User: A tyrosine near the end of this target's chain stands out in the binding site. The target is a bacterial nuclear transport factor 2 family protein, and the binder is a nanobody. What surrounds that tyrosine?

Target: MNRDTWVRDLFRCVDAKDSDGWLEFLAPDACFRFGNGAVFEGKSAIREAVTGFFASISSLRHELAETWNHPGSVICRGEVTYTRLDGSTLTIPFVNVLKLDGSLIGDYLIYADTSELYSPSTG

Starting nanobody: QVQLQESGGGLVQPGGSLRLSCAASGDTSSIILVGWYRQSPGKQRELVATISPLVGANHVYSVKGRFTISRENAKNAWYLQMNSLKPEDTGVYYCHALLYSGEQSWGQGTQVTVSS

Modelled complex:
């Protein structure tokens, strides 16, 4: 599979809040961590955490700026715009480090400063 | 569907410490985000800290390094450890929960007064 197409398909799933489609990119025993959050191991635990996160926001959209392809890993960076439940937005930079286990993701690491994500907006 | 009860507020001298507790009852398995807010007289309620399983704990700059939000692993309870308290931390502290349904729940508040 072309890595550019693979990365776009991955983020299409994320931006659609398609947890089932997104999880097909992950190995059965994958590890997932978002910033300072907990480490989640295995698809069942990851699904529960991610669906909770998706429910805490109205929508999200990633704009990819650069992708670096290495043997056994993919690194992506860009900006993500979150739309909060009240309709206000937050746009922040992000980096994903995706460590591969064969053709599937074994370690899914997200780096972004979400400290303002749940702050009320006065508009 | 979720009821929140805060406790642990009180009167404390500057530099002192308090630990606030938030106990949840009802449909607690649907809680996806918990936050602590505070309100001084005549001011808007402001966020102090949040915690969720996925993104972890976050604190506003004015309390970072002094306050710590945490959760109780064995119970549906959350804490706000407040150290090095200052007079400007005075206010009513509210626990807040966001549920999977989009429903929000607030506690009734607990008073924290920092005064010599």
């Amino acid at each position: 599979m072309n890595r550019d197409t693979w990365v776009r398909d991955l983020f299409r799933c994320v931006d659609a809040k398609d947890s089932d489609g997104w999880l097909e990119f992950l190995a059965p025993d994958a590890c997932f961590r978002f910033g300072n959050g907990a480490v989640f191991e295995g698809k069942s635990a990851i699904r529960e955490a991610v669906t909770g996160f998706f429910a805490s926001i109205s929508s999200l959209r990633h704009e990819l700026a650069e992708t670096w392809n290495h043997p056994g890993s993919v690194i992506c960076r860009g900006e993500v715009t979150y739309t909060r439940l009240d309709g206000s937005t937050l746009t922040i930079p992000f980096v994903n480090v995706l460590k591969l286990d064969g053709s599937l993701i074994g370690d899914y690491l997200i780096y972004a400063d979400t400290s303002e994500l749940y702050s009320p907006s006065t508009g | 569907q979720v009821q929140l009860q805060e406790s642990g507020g009180g009167l404390v001298q500057p530099g002192g410490s308090l630990r606030l507790s938030c106990a949840a009852s009802g449909d607690t398995s649907s809680i996806i985000l918990v936050g602590w807010y505070r309100q001084s007289p005549g001011k808007q309620r402001e966020l102090v800290a949040t915690i969720s399983p996925l993104v972890g704990a976050n604190h506003v700059y004015s309390v970072k390094g002094r306050f710590t939000i945490s959760r109780e692993n064995a119970k549906n309870a959350w804490y706000l450890q407040m150290n090095s308290l200052k007079p400007e931390d005075t206010g009513v502290y509210y626990c807040h929960a966001l549920l999977y349904s989009g429903e929000q729940s607030w506690g009734q508040g607990t008073q924290v007064t920092v005064s010599s």

Model: It is the target's Y118, in a loop, and the site also includes a helix from E48 to S56 and the strand residues F32 and F34. Numbering runs sequentially along each chain, without an antibody scheme. All structures and binding effects here come from prediction, with no laboratory measurement behind them.

User: The first round tries L33F in the nanobody's CDR1. What happens?

Model: The modelled interaction gets much weaker. L33 rests against the target's Y118, whereas the phenylalanine variant cannot be placed reliably. The ring may be too bulky.

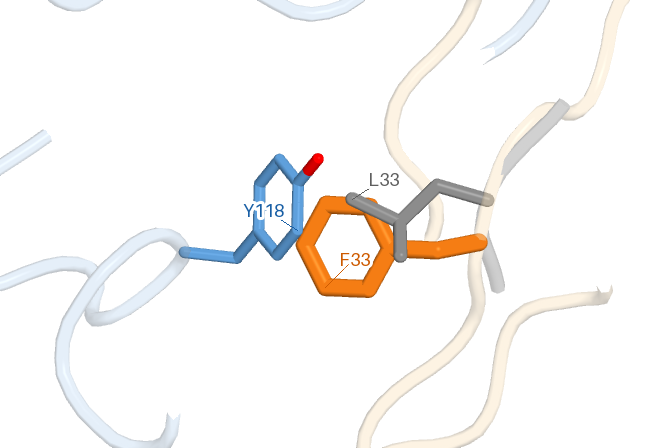
L33F beside target Y118, with the old side chain gray, the new one orange and target residues blue. In every panel, a dashed line is a polar contact in that particular model; the description keeps to bonds found in a majority of the models.

User: What about G56A in CDR2?

Model: It comes out far behind in the prediction. G56 only grazes the target's G37, and with alanine the binding arrangement becomes uncertain. The loop may need glycine's small size or backbone freedom.

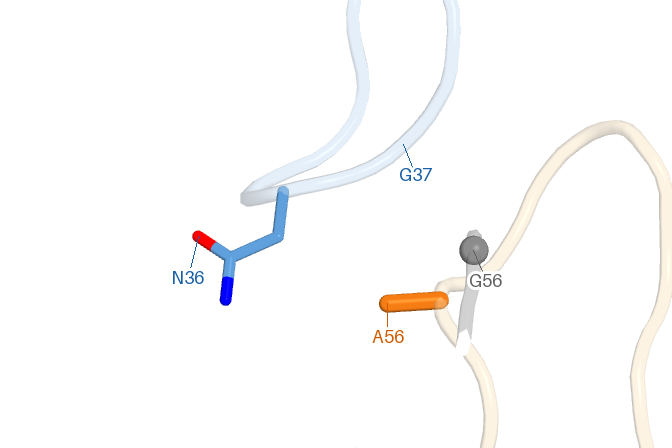
G56A with target N36 and G37.

User: How does I32P fare in CDR1?

Model: It is predicted to be neutral. I32 lies against the target's A55 and S56, while proline meets G52 on the same helix, and the binder's L47 picks up target P120. The gains may offset the losses. The starting design remains the current lead.

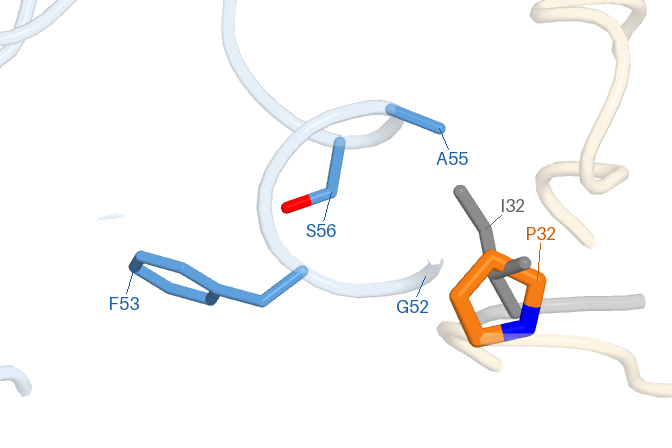
I32P with target G52, F53, A55 and S56.

User: And P53E in CDR2?

Model: This variant is a better predicted binder and becomes the current lead. Glutamate keeps proline's backbone hydrogen bond to the target's A38 and adds contact with F40, perhaps through its aliphatic stem. Binder L47 also reaches target P120, but that happened with the neutral I32P too.

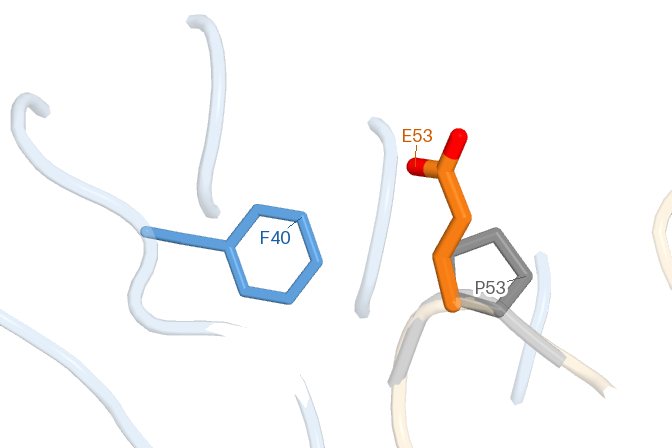
P53E beside target F40.

User: What does E53I do at that same position?

Model: It is predicted to bind worse. Isoleucine touches the target's F40 and A49, but the backbone bond to A38 disappears. Extra nonpolar contact apparently cannot replace that bond, so E53 stays.

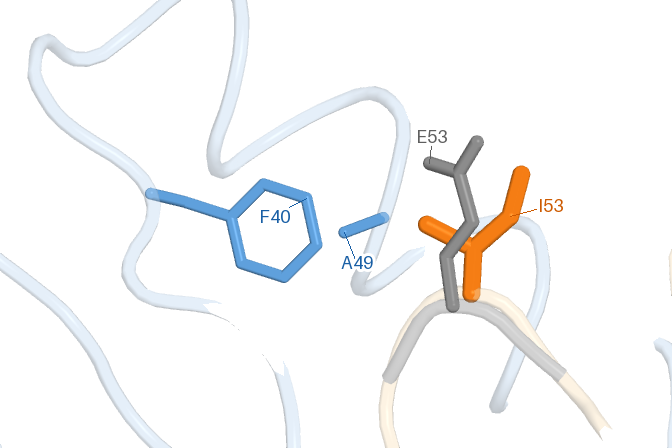
E53I with target F40 and A49.

User: How about Y100F in CDR3?

Model: The modelled interaction hardly changes. In the current lead, Y100 lies over the target's T51 and G52 and hydrogen-bonds to the backbone of E48. Phenylalanine loses the bond, keeps the other contacts and adds A55, suggesting the hydroxyl is dispensable. The edit is not kept.

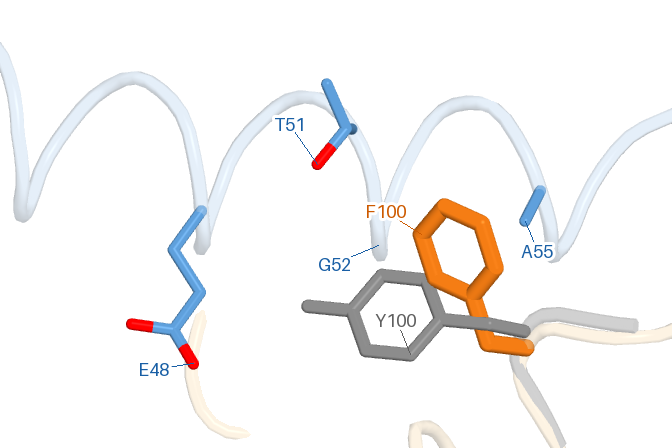
Y100F with target E48, T51, G52 and A55.

User: What follows from G102R, also in CDR3?

Model: The modelled interaction gets stronger, and R102 joins E53 in the current lead. Glycine made no lasting contact, whereas arginine hydrogen-bonds to the target's backbone at A55 and I57 and leans on L85. Carbonyls at a helix end suit such a donor. That seems to outweigh the like charge of target K17 nearby and the loss of binder Y100's bond to target E48.

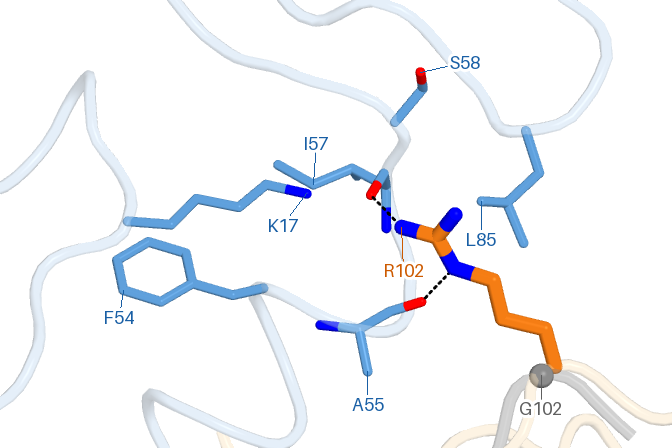
G102R with target K17, F54, A55, I57, S58 and L85.

User: Back in CDR1, what about L33N?

Model: It is a far poorer predicted binder. Leucine's contact with the target's Y118 gives way to a complex with no dependable arrangement. Asparagine is near leucine in size, so its polarity is the likelier problem beside that ring.

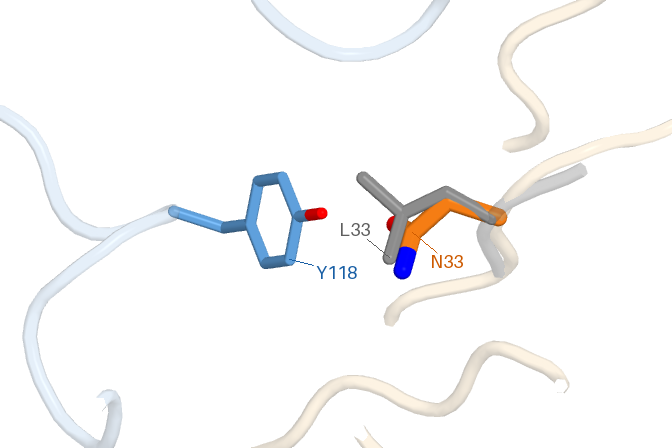
L33N, overlaid on the earlier design's pose, beside target Y118.

User: And V55L in CDR2?

Model: It comes out ahead in the prediction and is carried into the current lead. Valine touches the target's F34 and F53; the longer leucine keeps both and reaches Y118. In the binder's framework, Y37 gains a hydrogen bond to target Y118's backbone and contact with P120, while L47 meets Y118 as well. Leucine plausibly helps seat the target's tail against the nanobody.

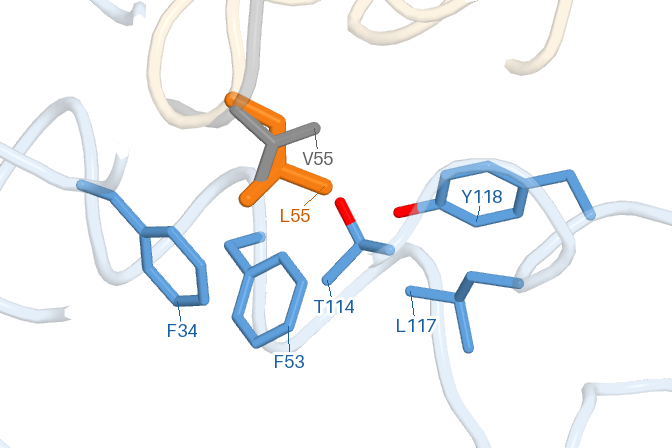
V55L with target F34, F53, T114, L117 and Y118.

User: What does I32V do in CDR1?

Model: The edit is predicted to be deleterious. I32 now spans the target's G52, A55 and S56, and valine retains only G52. Lost reach may be responsible, although proline also touched only G52 and was neutral in an earlier design, so contacts alone do not explain it.

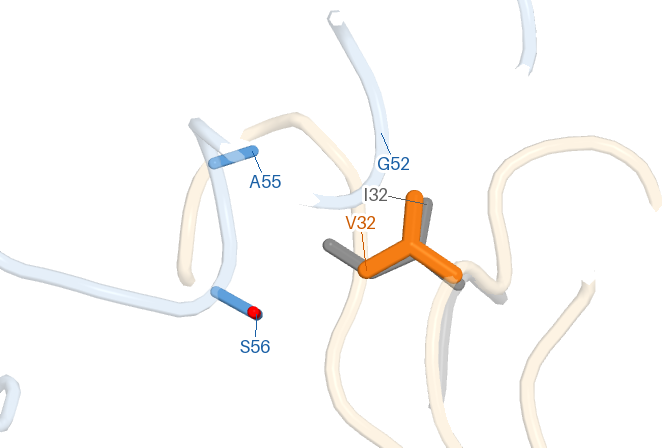
I32V with target G52, A55 and S56.

User: How does Y100E fare in CDR3?

Model: It is predicted to bind about as well as the current lead, which stays unchanged. Tyrosine's contacts with the target's T51 and G52 vanish, and glutamate merely brushes A55. Together with Y100F, this suggests the position contributes little.

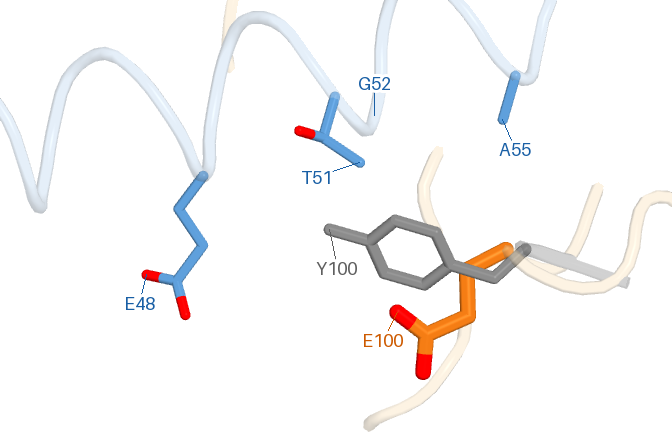
Y100E with target E48, T51, G52 and A55.

User: What about T50P in CDR2?

Model: The variant is predicted to bind much worse. T50 sits against the target's Y118, and with proline no reliable complex emerges. Proline lacks a backbone NH and may distort the strand leading into CDR2.

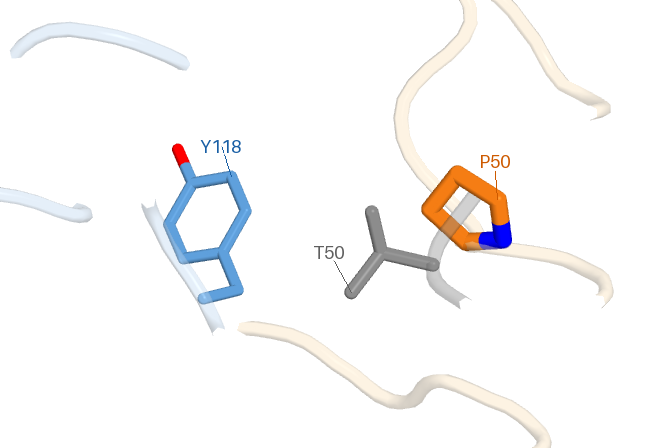
T50P beside target Y118.

User: And N58H, further along CDR2?

Model: It falls behind in the prediction. Histidine touches the target's S115 as asparagine does, but the binder's Y37 loses its hydrogen bond to target Y118, and binder L47 and T50 lose contact with that tyrosine too. The larger ring may nudge the target's tail aside.

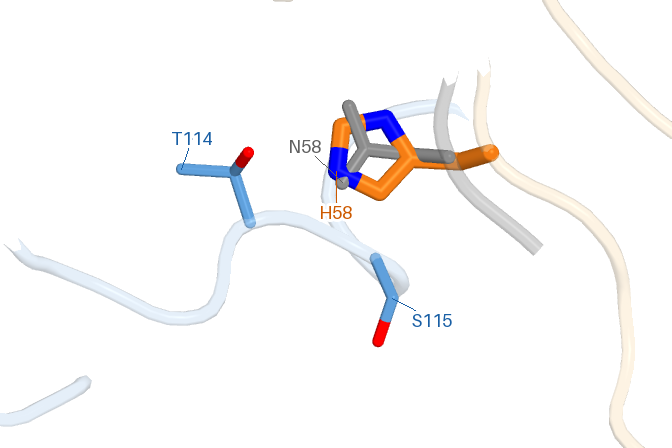
N58H with target T114 and S115.

User: What does N58T do there?

Model: The modelled interaction stays about level, and N58 is retained. Threonine only skims the target's T114 and S115, but the contacts around Y118 survive. Leaving room here seems to matter more than touching S115.

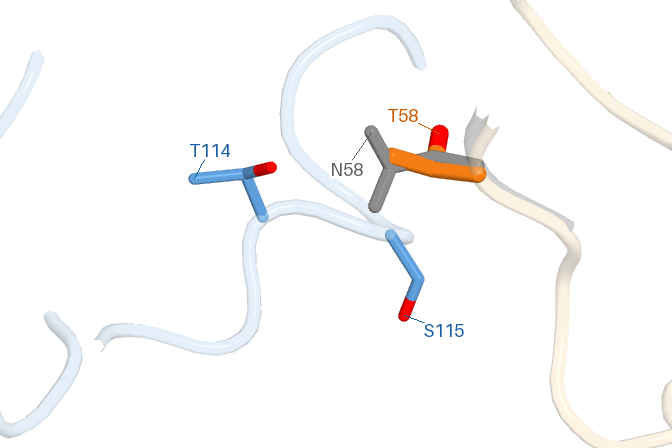
N58T with target T114 and S115.

User: How about L33D in CDR1?

Model: It comes out well behind, by a large predicted margin. Aspartate still touches the target's Y118, but the nanobody shifts. Its I32 leaves target G52 and A55 for Y118, and its Y37 loses the bond to Y118's backbone. Binder L47 gains target S115 and binder L55 forms a backbone bond with target G37, evidently without compensating. A charge probably sits poorly in this nonpolar spot.

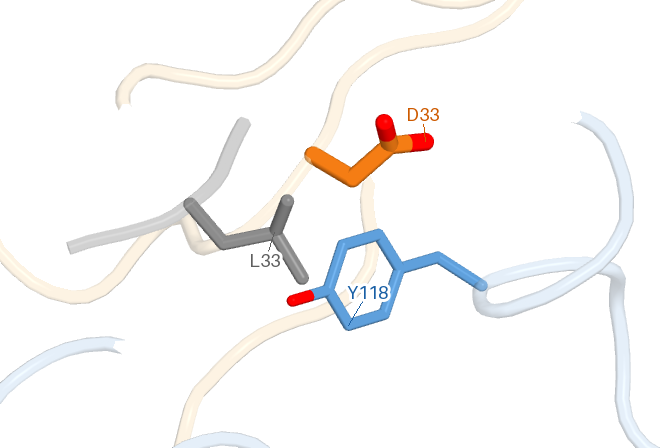
L33D beside target Y118.

User: And G56R in CDR2?

Model: This is a much poorer predicted binder. Arginine presses on the target's G37, which glycine only grazed, while the binder's Y37 loses target P120 and its L47 and T50 lose Y118. As with alanine, adding a side chain seems to disturb how CDR2 fits.

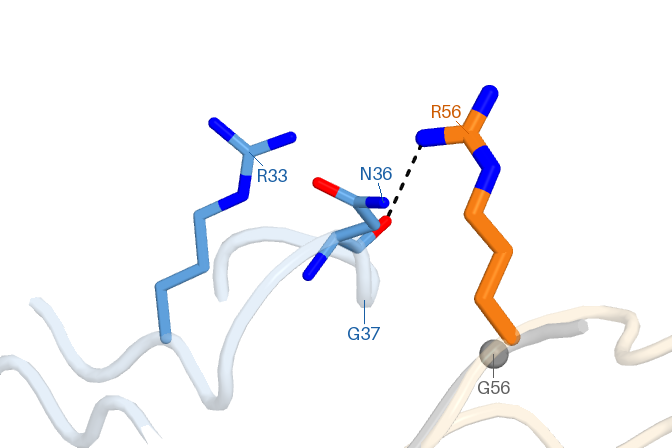
G56R with target R33, N36 and G37.

User: Which design is best overall?

Model: The one carrying P53E+V55L+G102R. It is predicted to bind far better than the start, and its interface is modelled with confidence. E53 no longer shows steady target contacts in it, so that residue's final role is unclear.

Final nanobody: QVQLQESGGGLVQPGGSLRLSCAASGDTSSIILVGWYRQSPGKQRELVATISELLGANHVYSVKGRFTISRENAKNAWYLQMNSLKPEDTGVYYCHALLYSREQSWGQGTQVTVSS

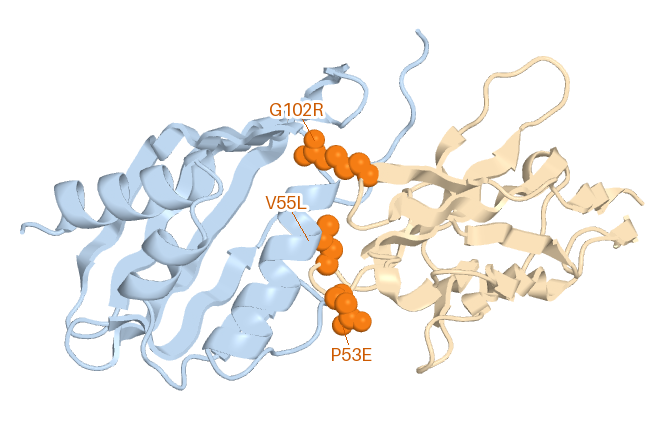
The final complex, with the target pale blue, the binder pale orange and side chains that differ from the start as orange spheres.

User: So what does this target want from a binder?

Model: The predictions favor a snug, largely nonpolar cradle for the target's Y118, made from the binder's L33, L47, T50 and L55, with Y37 bonding to its backbone. Leucine at binder position 55 links that tyrosine to target F34 and F53. Binder L54 nestles among target F32, F34, A49, V50 and F53, and binder L98 meets target S56 and L85, though neither leucine was varied.

Along the target's helix, they favor isoleucine over valine at binder position 32, and arginine at 102 to donate hydrogen bonds to the backbone. Binder position 100 is tolerant, 53 does best with glutamate among the residues tried, and 58 accepts a small polar side chain.

The binder edits to avoid are an aromatic, polar or charged replacement for L33, proline at 50, isoleucine at 53, histidine at 58 and, judging by both attempts, any side chain at G56.